Client: The site has a phenylalanine in a loop, right between two aspartates. The target is an ASCH domain-containing protein from Acidobacteriota, possibly just one domain of it, and the binder is a 90-residue minibinder.

The target sequence is MEKADLIQNFWDEFCKNNPEINSDEPYQVWFFHHNRESAKKLVELVLQGKKKATASLAEANESDFGDGGIVGGYSVVTDFDGNPQCVIQTTEIRQLPFIEVDAQFAFDEGEGDQTLEDWRRGHRKFFTECCRKSSVEFDESRLINCKRFKLLFPKL

The binder starts as PTEEEKKALEKVKKAYEKLKKYLKSQKETAKDSILLHLIKAAIVHFEQGEPSSTKLFKEVKKQMEKVEKDPKAAKLMDELKKNINDLLNL

How do they meet?

Consultant: Every structure and every rise, fall or tie here is a computational estimate, not a measurement. That phenylalanine is the target's Phe80, met by binder Val44, His45 and Glu50. Along the binder's second helix, His37 lies against target Val29, Trp30, Phe31 and Thr78, and Ile34 against target Ala4 and Ile7. The third helix faces the target's N-terminus.

Client: What does E59I do in the opening round?

Consultant: Computed binding goes down. Binder Glu59, in the third helix, hydrogen-bonds to the backbone of target Lys3 and Ala4, despite sitting near the like-charged Glu2. Isoleucine cannot make those bonds and only grazes Glu2, so they seem to outweigh the repulsion. The starting design remains the current lead.

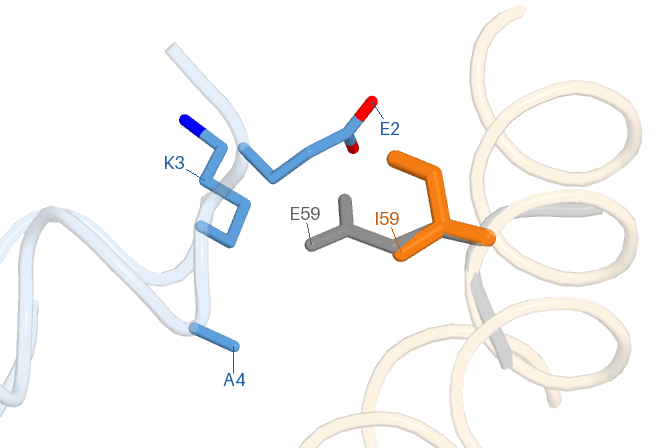
E59I beside target Glu2, Lys3 and Ala4, with the old side chain gray, the new one orange and target residues blue. Each close-up shows one of several predicted models, with close polar atoms joined by dashes; the text follows the consensus of the predictions, so the two can differ.

Client: And I34A?

Consultant: Computed binding goes down sharply. Binder Ile34 covers target Ala4 and Ile7, whereas alanine reaches neither and just brushes Val29. The shorter side chain probably leaves this hydrophobic patch unfilled.

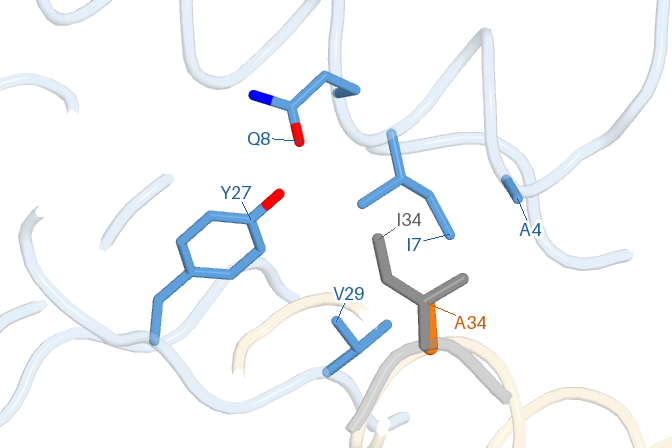
I34A near target Ala4, Ile7 and Val29.

Client: How about E17Q+I34W+H45W?

Consultant: Computed binding goes down a long way, and no reliable pose emerges. Binder Glu17, in the first helix, is peripheral, but Ile34 and His45 both normally sit against the target. Two bulky tryptophans may crowd the interface, though no mutation can be blamed individually.

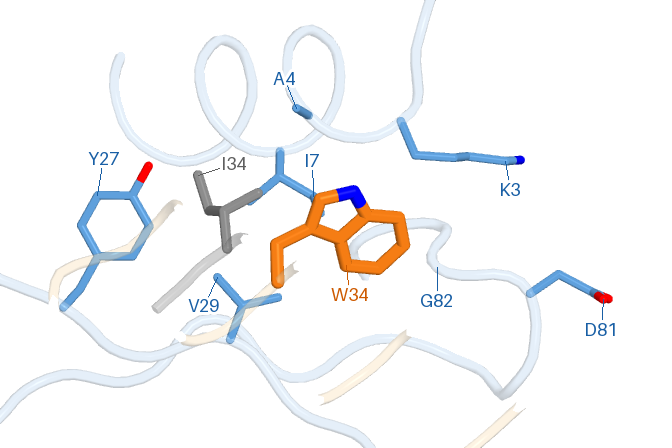
I34W with target Ala4, Ile7, Tyr27 and Val29.

Client: What comes of D86N?

Consultant: Computed binding holds steady. Binder position 86, in the fourth helix, has no lasting target contact as either residue, which likely explains why removing its charge matters little. The mutation is not kept.

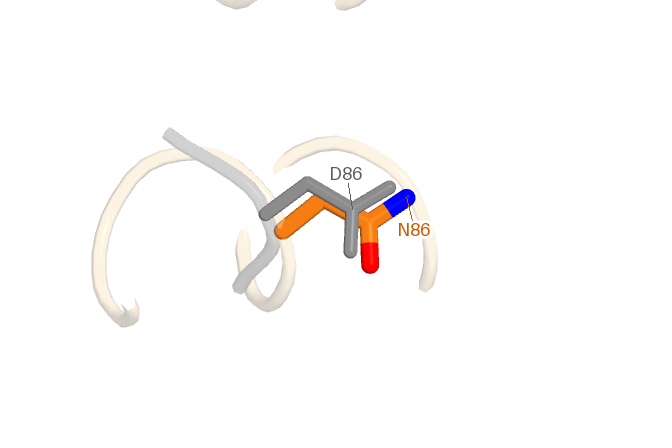
D86N, with no target residue close enough to draw.

Client: Does K24R change anything?

Consultant: It leaves computed binding about level. In the binder's first helix, Lys24 skims target Gln28 and Asp67, while arginine hydrogen-bonds to the backbone of target Ser63. A bond at this exposed edge may be worth little, since water competes for it. Lysine stays.

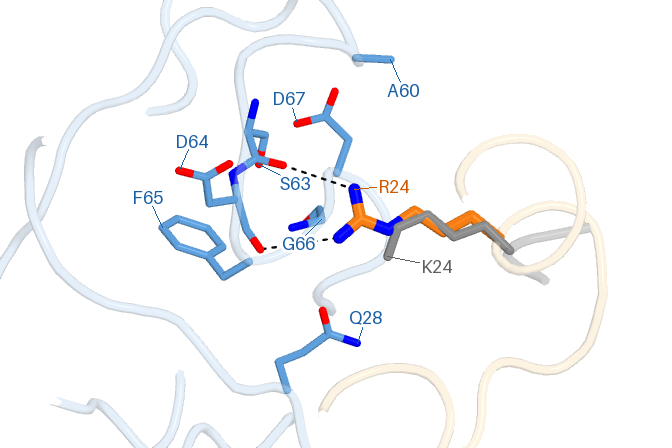
K24R near target Gln28, Ser63 and Asp67.

Client: What about Q63E?

Consultant: Computed binding is essentially unchanged. Binder Gln63, in the third helix, hydrogen-bonds to target Glu2 and rests against Ala4. Glutamate loses the bond and hardly reaches Ala4, suggesting those contacts contribute little. The current lead stands.

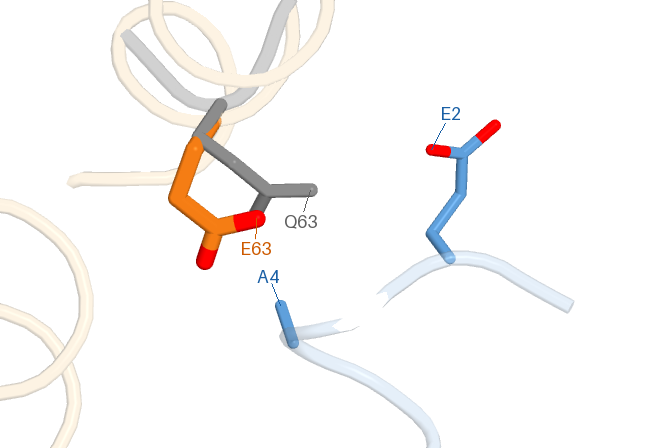
Q63E beside target Glu2 and Ala4.

Client: How does K24A+A30P+Q63P fare?

Consultant: Computed binding goes down. Binder positions 24 and 63 lose touch with the target, while Pro30 keeps alanine's contact with target Tyr27 and adds Pro26. Binder Ser33 shifts its hydrogen bond from the backbone of target Val29 to that of Tyr27, and binder Glu59 loses its bond to target Lys3. Proline lacks a backbone NH and may distort the helices, but the effects cannot be separated.

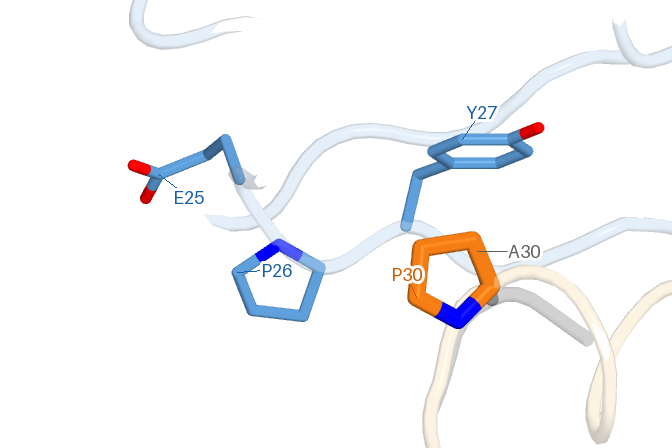
A30P near target Glu25, Pro26 and Tyr27.

Client: And E59K?

Consultant: Computed binding goes down steeply. Lysine still touches target Lys3 but loses glutamate's backbone bonds. Binder His37 also loses its bond to target Thr78, despite a new salt bridge elsewhere, from binder Lys66 to target Asp5. The start of a helix offers free NH groups that suit an acid, which could explain why both isoleucine and lysine fall short.

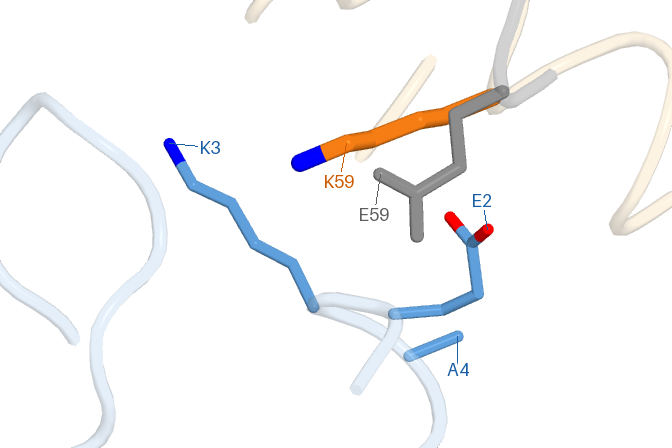
E59K beside target Glu2, Lys3 and Ala4.

Client: What happens with I34L+K40R+E50F?

Consultant: There is a large drop in computed binding, with no trustworthy pose. The mutations reshape binder residue 34, enlarge the lightly engaged Lys40 in the same helix, and remove the acid with which binder loop residue Glu50 pairs with target Arg36. Without new contacts to inspect, the cause stays open.

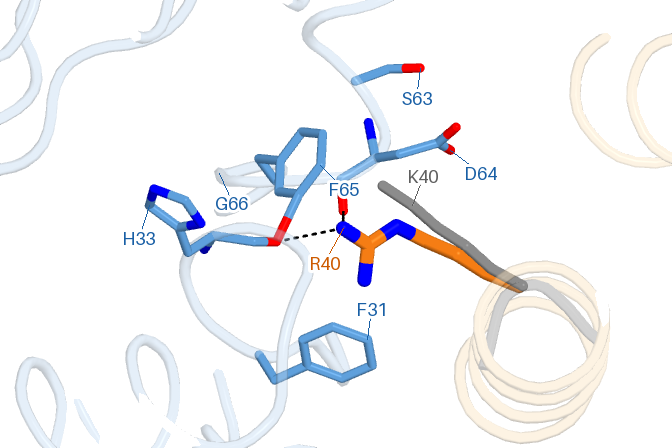
K40R near target Phe31, Ser63, Asp64 and Phe65.

Client: What does K20T do?

Consultant: Computed binding stays about the same. Binder Lys20, in the first helix, only brushes target Ser63, and threonine makes no lasting contact. Binder Lys24 gains a hydrogen bond to target Gln28, without evident benefit. The mutation is set aside.

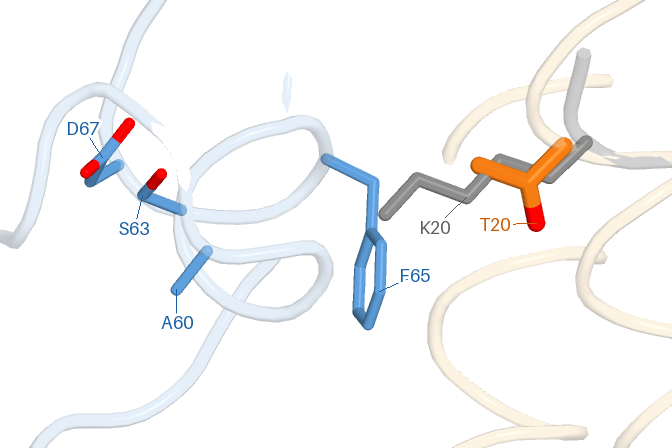
K20T near target Ala60, Ser63, Phe65 and Asp67.

Client: How about Y16I+K20S+H45F?

Consultant: Down goes computed binding, by a wide margin. Binder positions 16 and 20 trade faint contact with target Ser63 for contact with Phe65, firmer for Ile16. Binder Phe45 still lies against target Phe80 and Asp81 but lacks histidine's hydrogen bond to the Phe80 backbone, and binder His37 sits less snugly against target Thr78. The missing bond is a plausible cause, though not an isolated one.

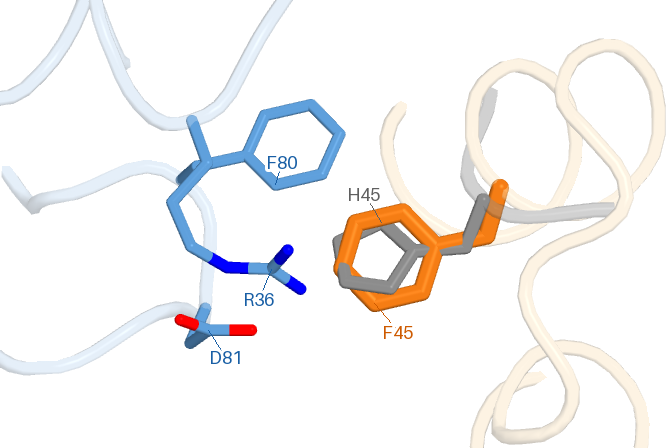
H45F beside target Arg36, Phe80 and Asp81.

Client: And K24L+K40Y+E50R?

Consultant: Computed binding goes down heavily, and the pose is too uncertain to interpret. Two binder lysines near target acids lose their charge, and binder Arg50 could repel target Arg36, glutamate's former partner. Either explanation is conjecture.

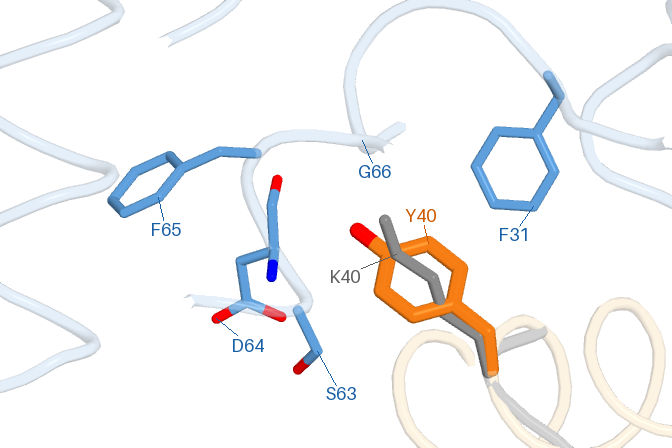
K40Y, with the variant laid onto the earlier design's pose, near target Phe31, Asp64 and Phe65.

Client: What does E17H+I34Y+E59L give?

Consultant: Computed binding goes down. Binder His17 settles against target Asn61, and binder Tyr34 keeps target Ala4 and Ile7 covered while bonding to the Ala4 backbone. Binder Lys40 and Ala41 also engage target Phe31. But binder Leu59 leaves the target, and His37 loses its hold on target Trp30 and its bond to Thr78. These losses may outweigh the gains.

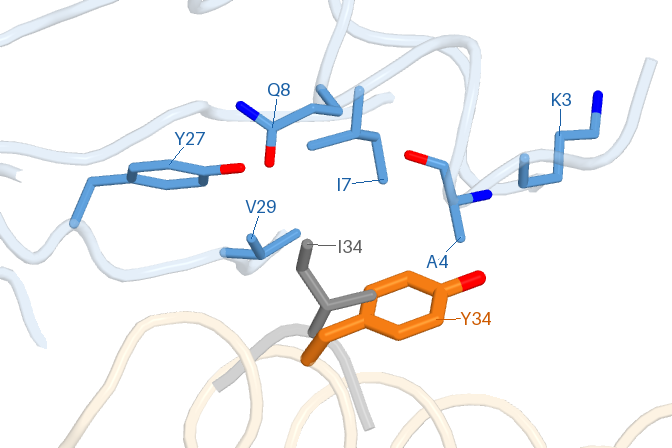
I34Y with target Ala4, Ile7, Tyr27 and Val29.

Client: What about I34N+K40N+E59S?

Consultant: Computed binding goes down markedly. Polar Asn34 on the binder only skims the patch isoleucine covers, and Asn40 stays marginal beside target Asp64. Binder Ser59 bonds to target Glu2 instead of the Lys3 and Ala4 backbone, and binder His37 again loses its bond to target Thr78. This fits the single mutations at 34 and 59, without apportioning blame.

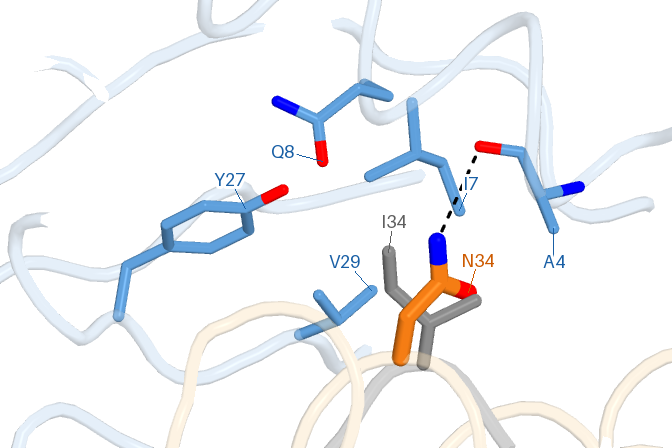
I34N with target Ala4, Ile7 and Val29.

Client: And I34S+K40T+E59Q?

Consultant: Computed binding goes down drastically, leaving no dependable pose. Serine is small and polar for the patch under binder Ile34, threonine shortens position 40, and glutamine removes the charge at 59. Weakening two anchors together is a reasonable guess.

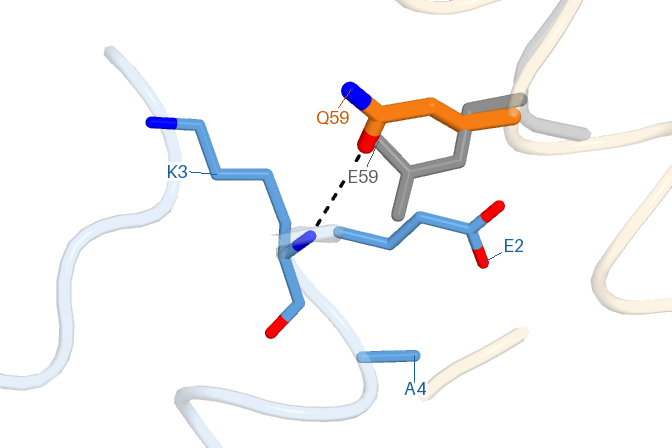
E59Q beside target Glu2, Lys3 and Ala4.

Client: How does L56F fare?

Consultant: Computed binding goes up. Binder Leu56, in the third helix, has no lasting target contact, whereas phenylalanine reaches target Asp81. The larger ring probably fills spare room at the edge of the interface. This becomes the current lead.

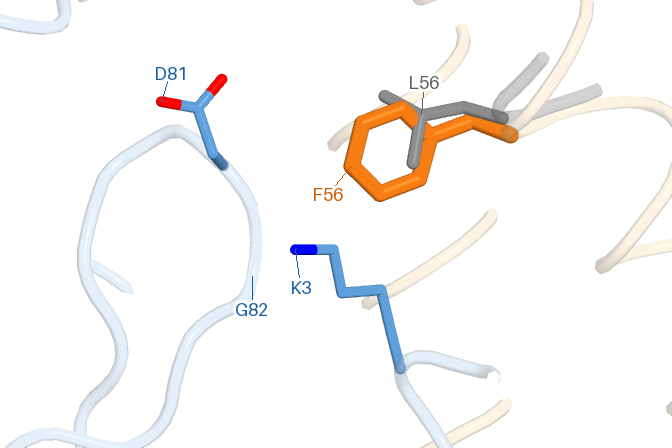
L56F near target Lys3, Asp81 and Gly82.

Client: What does E28P+A41L+E50L do on top of that?

Consultant: Computed binding goes up with these too. Binder Ala41, in the second helix, scarcely reaches target Phe31, but leucine nestles against both Phe31 and Phe80. Binder Leu50 trades the salt bridge with target Arg36 for contact with Phe80, and Pro28, in a binder loop, gives up glutamate's bond to target Gln28. Binder Lys24 now pairs with target Asp67, and binder Lys40 meets target Phe31. Better burial of the two rings is a likely reason, but the credit belongs to the set. All three join the current lead.

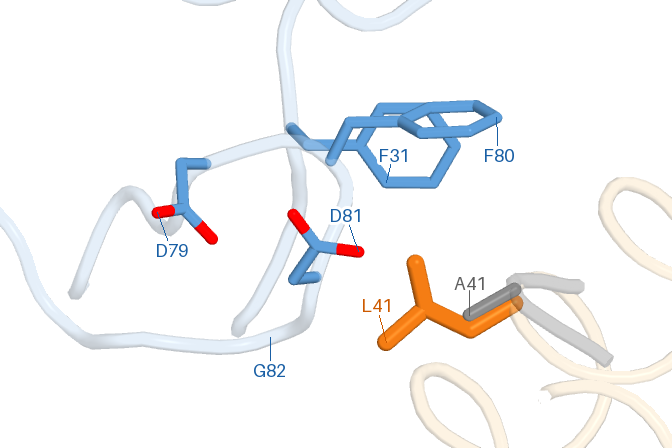
A41L with target Phe31, Asp79, Phe80 and Asp81.

Client: And V44I?

Consultant: Computed binding shows no clear change. Isoleucine keeps valine's contact with target Phe80 and adds Phe31, but binder Lys40 loses a salt bridge with target Glu62. The two may cancel, and valine stays.

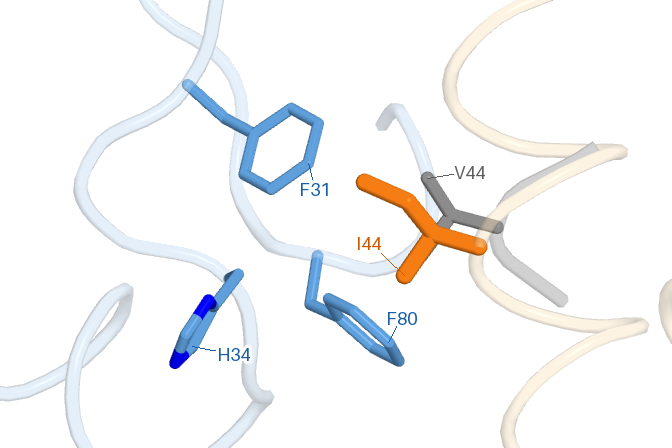
V44I with target Phe31, His34 and Phe80.

Client: Where does that leave the design?

Consultant: The best overall carries E28P+A41L+E50L+L56F. Its computed binding is above the start's, and its interface is confidently predicted.

Its sequence is PTEEEKKALEKVKKAYEKLKKYLKSQKPTAKDSILLHLIKLAIVHFEQGLPSSTKFFKEVKKQMEKVEKDPKAAKLMDELKKNINDLLNL

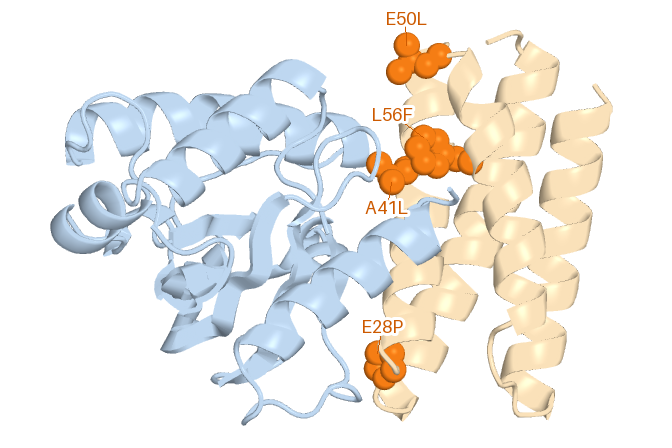
The final complex, target pale blue and binder pale orange, with side chains that differ from the start as orange spheres.

Client: So what does this target want from a binder?

Consultant: The predictions favor hydrophobic cover for two patches. Binder Ile34 covers target Ala4 and Ile7, while binder Leu41, Val44 and Leu50 gather around target Phe80 and Phe31. An aromatic ring at binder position 56 helps beside target Lys3 and Asp81.

They also favor well-placed polar anchors. The best supported is an acid at binder position 59, bonding to the backbone of target Lys3 and Ala4. Binder His45 bonds to the target's Phe80 backbone and binder His37 to target Thr78, though neither is tested alone.

They weigh against shrinking residue 34 or making 59 hydrophobic or positive, and, less certainly, against polar residues at 34, losing histidine at 45 and prolines within the contacting helices. The single swaps at binder positions 20, 24, 63 and 86 leave computed binding about where it is.